# Nanobody variants against an antibiotic biosynthesis monooxygenase

The target is an antibiotic biosynthesis monooxygenase from Azospirillaceae.

Target sequence: MIAQLIRLEVAPELREQALALQQVNVEQTRLEPGCRRFDFAAAKDEPGVYYVWEVFDDQAALAAHYAGAYFQAWRTWMLAQPEGKVVRTRFPIDPLWL

Starting nanobody, numbered sequentially rather than by an antibody scheme: QVQLVESGGGMVQPGGSLRLSCAASGFTFGDAIMSWVRRAPGKGPEWVSTIVQDGSIASYAESVEGRFTISRDNAKNTLYLQMNSLKPEDTALYYCAKFEFSKGGPGRVYWGQGTQVTVSS

Here is the predicted structure of the unmutated complex.
């Protein structure tokens, strides 16, 4: 299994667009055959901070997710934003109990 | 109603070029992130390229980077894919896709009908 935790920090003026893209990404990623978990949550008491818990079957499943149109629409949009306005931090993790 | 109509596909020899078009209607085109996705025979969908609303940033799959160029003309509500140095591996049905930002409803992706590209000797 391949797991990762994602922290997103999104500037106030971009939050509506970011959430709309992530809603599509969450819904469609959960339909991917190799996706075990894709859970999106807002950080408590931290406006504009979001966490995503992602679990995939293997490296090929994660690669298929990154090659997906939904992820790439999000990524391309994020890259178009001014520096510091959307900050994505990826934490690879080992799931101990699922 | 959202409509996306792809055109410009056809038969071409390896090394050749094609330019695909996607005519869009039923929404404000300049507000949409647009993508090209392809489906080769016997394979699932493969993302090709994405372009942001104003065209300032585009991203490409590694397999097409340097050979394909996505562009848009927001005044004409048209998305383009310039495909150069075509290979047999590029043979596929090519779709344009529109990503809808949620405005109180679930996010959606709209697809065109596709245009066939065939690269063979």
């Amino acid at each position: 299994m391949i797991a990762q935790l994602i922290r997103l920090e999104v500037a106030p003026e971009l939050r509506e667009q970011a959430l709309a893209l992530q809603q599509v990404n969450v819904e469609q990623t959960r339909l991917e055959p190799g996706c075990r978990r894709f859970d999106f949550a807002a950080a408590k008491d931290e406006p504009g901070v979001y966490y995503v818990w992602e679990v995939f079957d293997d490296q090929a499943a994660l690669a298929a997710h990154y090659a997906g149109a939904y992820f790439q629409a999000w990524r391309t949009w994020m890259l178009a934003q001014p520096e510091g306005k959307v900050v994505r931090t990826r934490f690879p993790i080992d799931p101990l109990w699922l | 109603q959202v409509q996306l109509v792809e055109s410009g596909g056809g038969m071409v020899q390896p090394g050749g070029s094609l330019r695909l078009s996607c005519a869009a209607s039923g929404f404000t085109f300049g507000d949409a992130i647009m993508s090209w996705v392809r489906r080769a025979p016997g394979k699932g969908p493969e993302w090709v390229s994405t372009i942001v609303q104003d065209g300032s940033i585009a991203s490409y799959a590694e397999s097409v980077e340097g050979r394909f160029t996505i562009s848009r003309d927001n005044a004409k509500n048209t998305l383009y894919l310039q495909m150069n140095s075509l290979k047999p591996e590029d043979t596929a049905l090519y779709y344009c896709a529109k990503f809808e930002f949620s405005k109180g409803g679930p996010g959606r992706v709209y697809w065109g009908q596709g245009t066939q590209v065939t690269v063979s000797s």

All structures and binding effects here are computed predictions, not measurements.

## Mutant 1

Problem: Should we worry that S59F in the binder's CDR2, with F101L and G107P in CDR3, might wreck binding?

Solution: Yes, binding is predicted to worsen sharply. Initially, binder Ser59 hydrogen-bonds to target Thr76, Phe101 lies against target Gln17, Ala20 and Leu21, and Gly107 skims the surface. The mutant has no reliable pose. Phenylalanine cannot replace serine's hydrogen bond, and proline restricts the backbone, but neither effect is isolated. The starting design remains the template, the best so far on which edits are made.

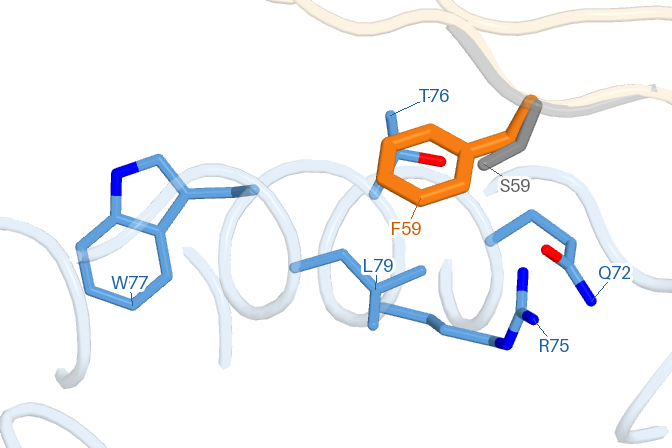
S59F overlaid on the template's pose near target Gln72, Arg75 and Thr76, with the old side chain gray, the new one orange and target residues blue. Here and below, any dashes link polar atoms that lie close in one sampled model; a bond that most other predictions lack is treated as absent in the text.

## Mutant 2

Problem: Should we expect V52F in CDR2 to leave binding intact, or change it?

Solution: Expect a large change for the worse. Binder Val52 sits against Thr76 and Ala80, on successive turns of a target helix. With phenylalanine there, the binder cannot be placed with confidence, suggesting that the ring is too large for the space. The template stays.

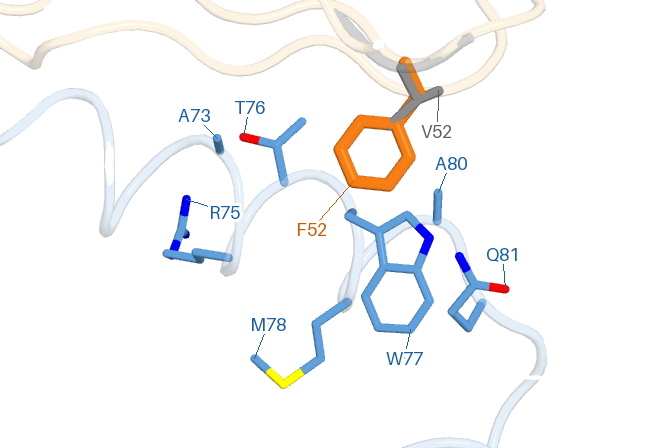
V52F overlaid on the template's pose near target Thr76, Trp77 and Ala80.

## Mutant 3

Problem: Does I57K in CDR2 improve binding to the target?

Solution: Yes, predicted binding improves greatly. Binder Ile57 touches target Ala80, whereas Lys57 reaches both Leu79 and Ala80. No salt bridge appears. Lysine's long hydrocarbon stem probably covers more of this nonpolar patch while leaving its charged tip in water. I57K joins the template.

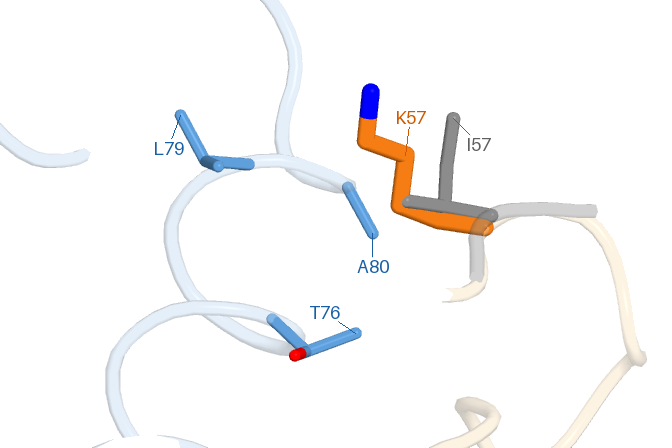
I57K beside target Thr76, Leu79 and Ala80.

## Mutant 4

Problem: Do S56D and S59A in CDR2, with S102R in CDR3, make the binder–target association less stable?

Solution: Yes, the modelled association becomes much less stable. Binder Ala59 still touches target Thr76 but lacks the hydroxyl that hydrogen-bonds to it. Binder position 56 loses a faint contact with target Ala80, as does position 102 with target Glu16 and Ala20. The missing hydrogen bond is a plausible cause, although the two new charges may also matter. None of these edits is kept.

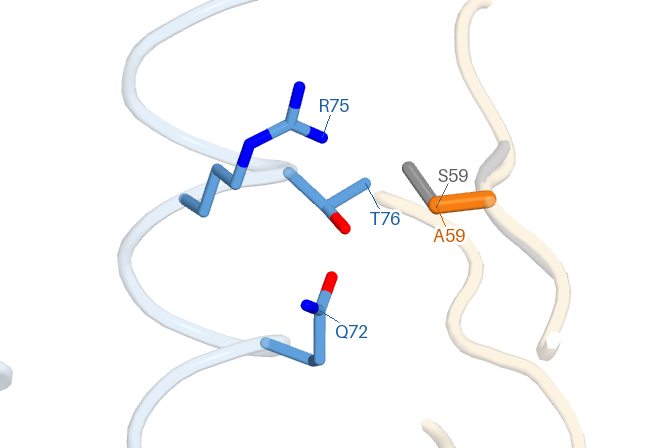
S59A beside target Gln72, Arg75 and Thr76.

## Mutant 5

Problem: Is there reason to fear that F101L alone, in CDR3, might spoil binding?

Solution: No, it is predicted to enhance binding. In the current template, binder Phe101 rests on target Gln17 and Ala20, while Leu101 settles against target Leu21. The smaller, branched side chain may fit this hydrophobic spot better. This also suggests that the other edits account for the loss in mutant 1. F101L is carried forward.

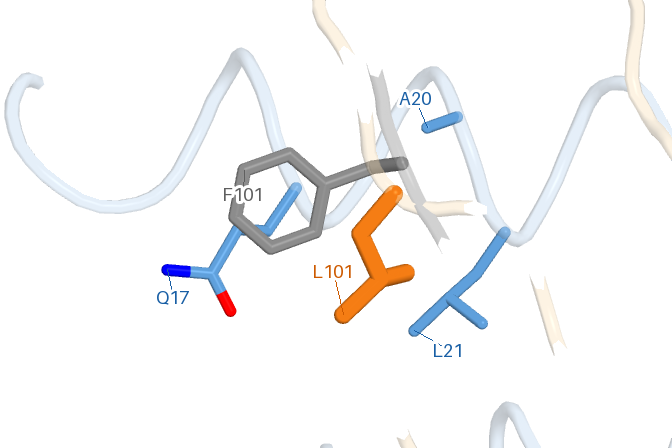
F101L beside target Gln17, Ala20 and Leu21.

## Mutant 6

Problem: Do I33L in CDR1, T50H in CDR2 and P106R in CDR3 leave binding as it is, or change it?

Solution: They change predicted binding for the better. Binder Thr50 touches only target Thr76. His50 adds Ala69, Gln72 and Ala73, and hydrogen-bonds to the backbone of both alanines. Binder residue 33 moves from target Leu21 and Trp77 to Ala73, while Arg106 only grazes target Ala20 and Gln23.

Elsewhere, binder Gly105 gains a backbone-to-backbone hydrogen bond with target Ala20, and binder Trp47 and Val109 lose target Gly68 and Tyr70, respectively. Histidine's polar ring looks like the main contributor, but this mutant cannot separate the edits. All three enter the template.

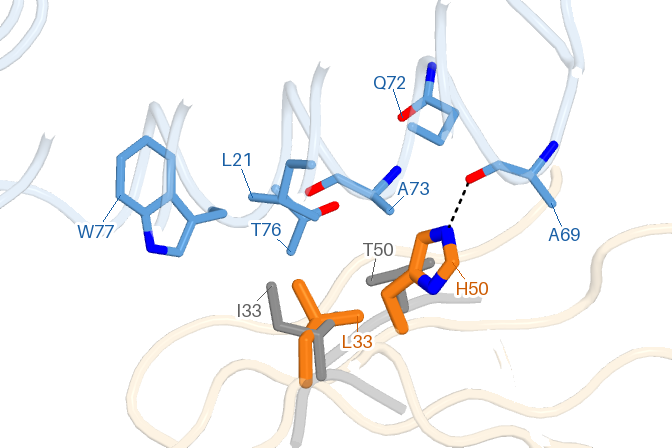
T50H and I33L among target Leu21, Ala69, Gln72, Ala73, Thr76 and Trp77.

## Mutant 7

Problem: Does A58T in CDR2 strengthen binding?

Solution: No, it is predicted to be roughly neutral. Alanine and threonine alike only brush target Thr76, so the added hydroxyl and methyl groups seem to find no partner. The template keeps Ala58.

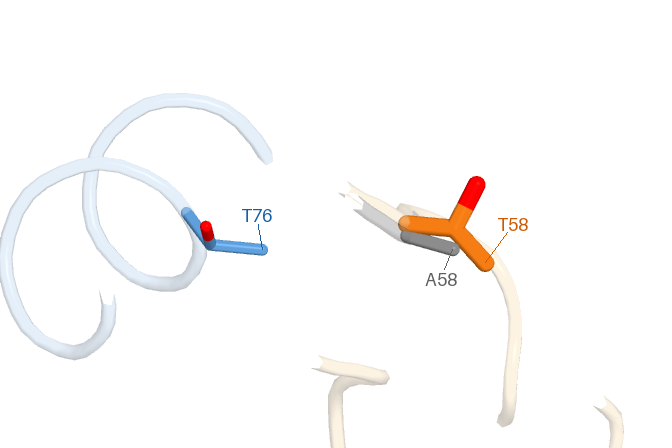
A58T beside target Thr76.

## Mutant 8

Problem: Does K57F in CDR2 destabilize the complex?

Solution: Yes, its computed stability falls steeply. Binder Lys57 lies along target Leu79 and Ala80, but Phe57 finds no lasting contact, and the binder's pose shifts. A rigid ring apparently cannot follow the path of a flexible lysine, even over a nonpolar patch. Lys57 stays.

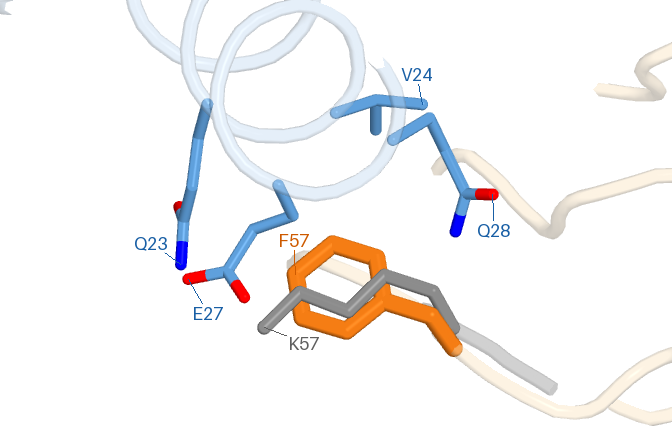
K57F, with the template overlaid on the mutant's pose, near target Gln23, Val24, Glu27 and Gln28.

## Mutant 9

Problem: Should we be concerned that V52A and K57I in CDR2, with L101Q in CDR3, might ruin binding?

Solution: Yes, binding is predicted to be far weaker. No dependable pose emerges, so only the old contacts offer clues. Alanine shortens the side chain facing target Thr76 and Ala80, isoleucine undoes the favorable edit of mutant 3, and glutamine brings a polar amide to the position facing target Leu21. Each could contribute. The template is unchanged.

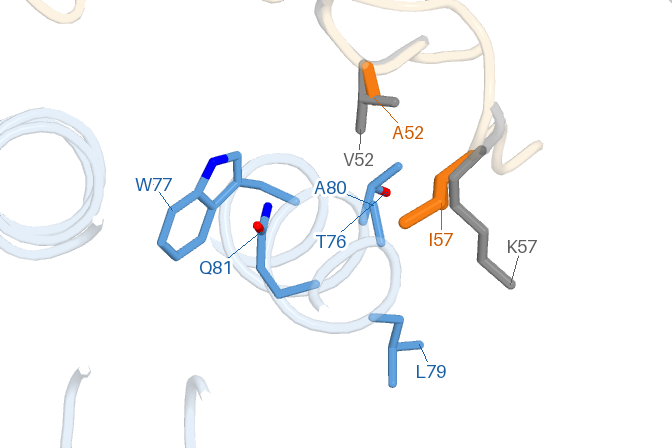
K57I and V52A overlaid on the template's pose near target Thr76, Leu79 and Ala80.

## Mutant 10

Problem: Should we expect L33I in CDR1, with H50T and Q53N in CDR2, to preserve binding or alter it?

Solution: Expect it to change for the worse. Binder Thr50 retains only target Thr76, giving up histidine's hydrogen bonds. Binder Asn53, one methylene shorter than glutamine, loses a hydrogen bond to target Gln17. Binder Ile33 regains target Leu21 and Trp77, and binder Trp47, Val52 and Phe99 pick up target Gly68, Trp77 and Ala69, respectively. That packing seems insufficient to offset the lost polar interactions, and the edits are dropped.

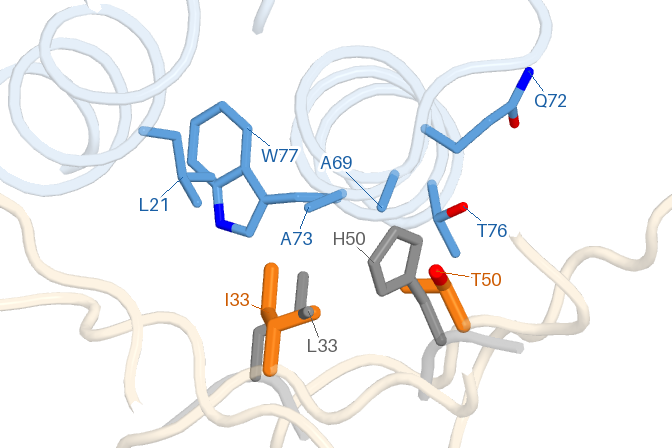
H50T and L33I among target Leu21, Ala69, Ala73, Thr76 and Trp77.

## Mutant 11

Problem: Do S56I in CDR2 and R106Q and G107S in CDR3 improve binding?

Solution: No, they make predicted binding much worse. In the template, binder Ser56 and Arg106 hardly touch the target, but the Gly107 backbone hydrogen-bonds to target Gln23. Glycine may permit a loop shape that serine disfavors. This remains a guess, since the edits come together and the mutant has no trustworthy pose. The template stands.

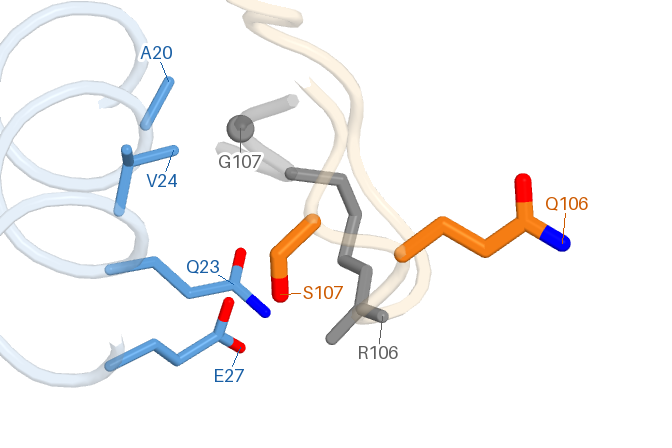
G107S and R106Q overlaid on the template's pose near target Ala20, Gln23, Val24 and Glu27.

## Mutant 12

Problem: Does H50T in CDR2, with L101F and G104S in CDR3, loosen the association?

Solution: Yes, the association is predicted to become less stable. Binder Thr50 again lacks the hydrogen bonds to target Ala69 and Ala73. Phe101 touches target Gln17 and Leu21, and Ser104 loses glycine's slight contact with target Glu16.

Binder Gly105 also loses its hydrogen bond to target Ala20, and Val109 trades target Val24 for Tyr70. New contacts from binder Leu33 to target Trp77 and from binder Phe99 to target Leu21 apparently do not compensate. No single edit can be blamed, and none is kept.

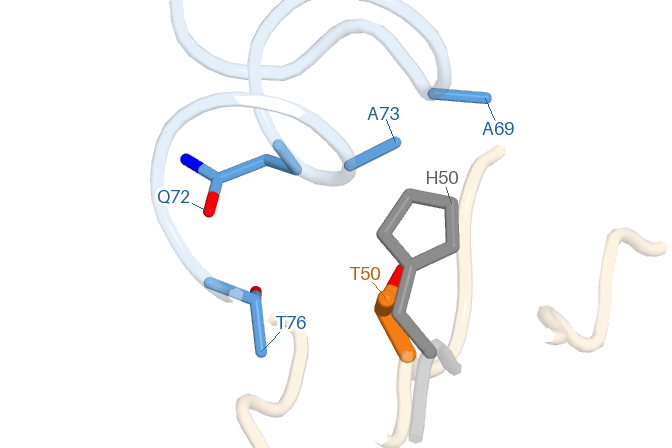
H50T beside target Ala69, Gln72, Ala73 and Thr76.

## Mutant 13

Problem: Should we worry that A58S in CDR2 might damage binding?

Solution: No, it seems to leave predicted binding alone. Like alanine and threonine, serine makes only glancing contact with target Thr76, suggesting that small side chains are interchangeable here. Ala58 remains in the template.

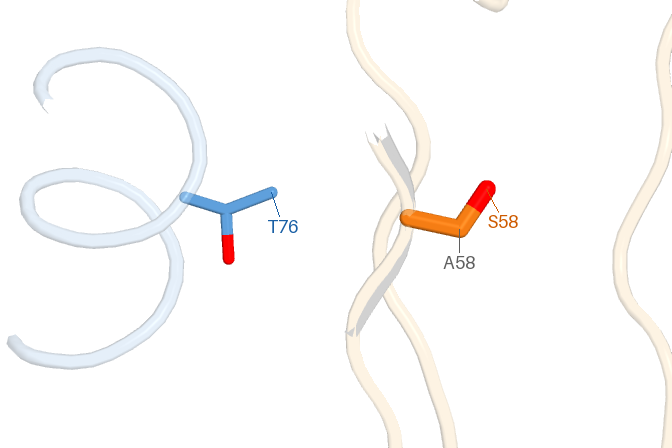
A58S beside target Thr76.

## Mutant 14

Problem: Will R108K in CDR3 leave binding intact, or change it?

Solution: It is expected to leave binding intact. Both side chains are long and positively charged, and both only skim target Val24, so the interface probably changes little. The template retains Arg108.

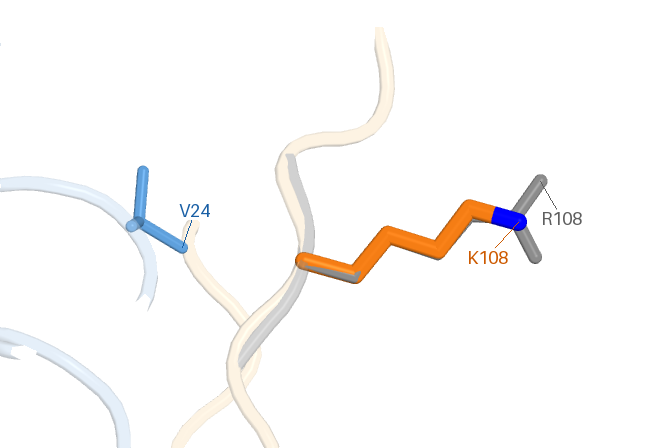
R108K beside target Val24.

## Mutant 15

Problem: Does L33Y in CDR1 improve binding to the target?

Solution: No, modelled binding becomes far worse. Binder Leu33 rests against target Ala73, and the tyrosine mutant yields no convincing pose. Since leucine and isoleucine both fit here, the larger ring or its hydroxyl is probably hard to accommodate. Leu33 stays.

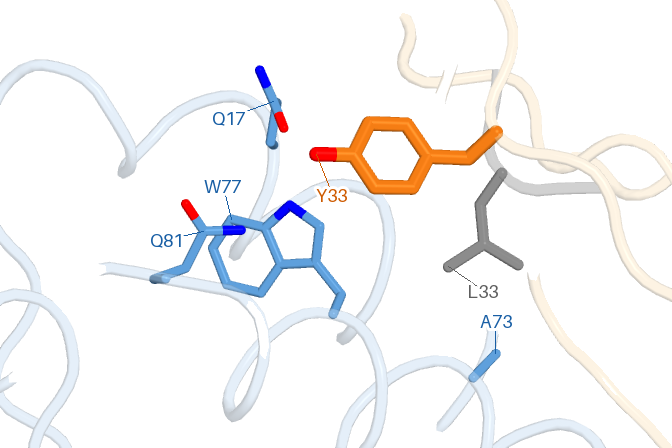
L33Y overlaid on the template's pose near target Gln17, Ala73, Trp77 and Gln81.

## Mutant 16

Problem: Does H50M in CDR2 make the association less stable?

Solution: Yes, predicted stability drops. Binder Met50 still touches target Ala73 and Thr76, but loses Ala69, Gln72 and the hydrogen bonds to the target backbone. Binder Phe99 gains target Ala69, Leu101 gains target Gln17, and Val109 swaps target Val24 for Tyr70. This single edit shows that histidine itself matters, probably because its ring combines packing with hydrogen bonding. The template keeps His50.

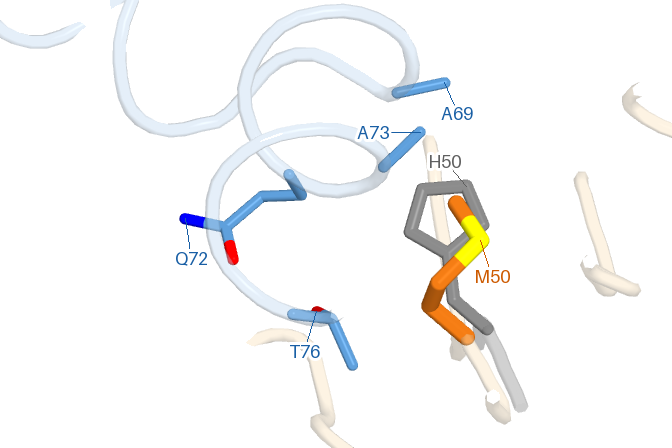
H50M beside target Ala69, Gln72, Ala73 and Thr76.

## What this target wants from a binder

The best design is mutant 6, which carries I33L, T50H, I57K, F101L and P106R. It has a confidently modelled interface and is predicted to bind far better than the start.

Final sequence: QVQLVESGGGMVQPGGSLRLSCAASGFTFGDALMSWVRRAPGKGPEWVSHIVQDGSKASYAESVEGRFTISRDNAKNTLYLQMNSLKPEDTALYYCAKFELSKGGRGRVYWGQGTQVTVSS

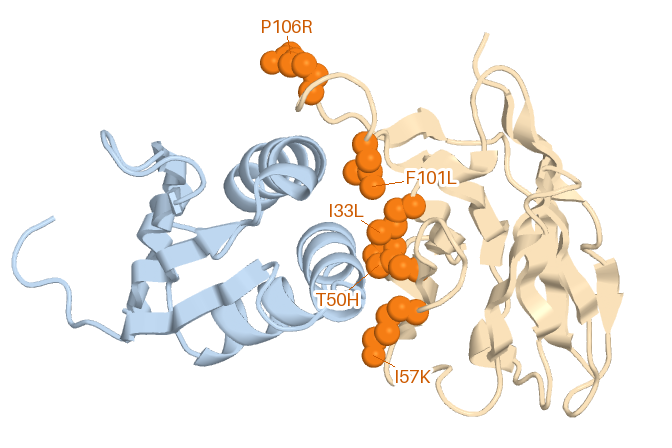
The final complex, with the target pale blue, the binder pale orange and side chains that differ from the start as orange spheres.

Along the target's helical stretch from Ala69 to Ala80, the predictions favor a binder with a hydrogen-bonding histidine at 50, a long, flexible lysine at 57, a compact valine at 52 and an aliphatic residue at 33. Binder Ser59 supplies a hydrogen bond to target Thr76. Binder Trp47 and Phe99 add aromatic packing, though neither is varied here.

Along target Gln17 to Val24, the predictions favor leucine over phenylalanine at binder position 101. Binder Gln53 and the backbones of Gly105 and Gly107 provide hydrogen bonds, and Val109 meets target Val24. Binder positions 58 and 108 tolerate conservative edits without benefit.

The predictions argue against aromatic rings at binder positions 33, 52 and 57, and against replacing His50. Replacing Gln53, Ser59 or Gly107 also looks risky, although that evidence comes only from combined edits.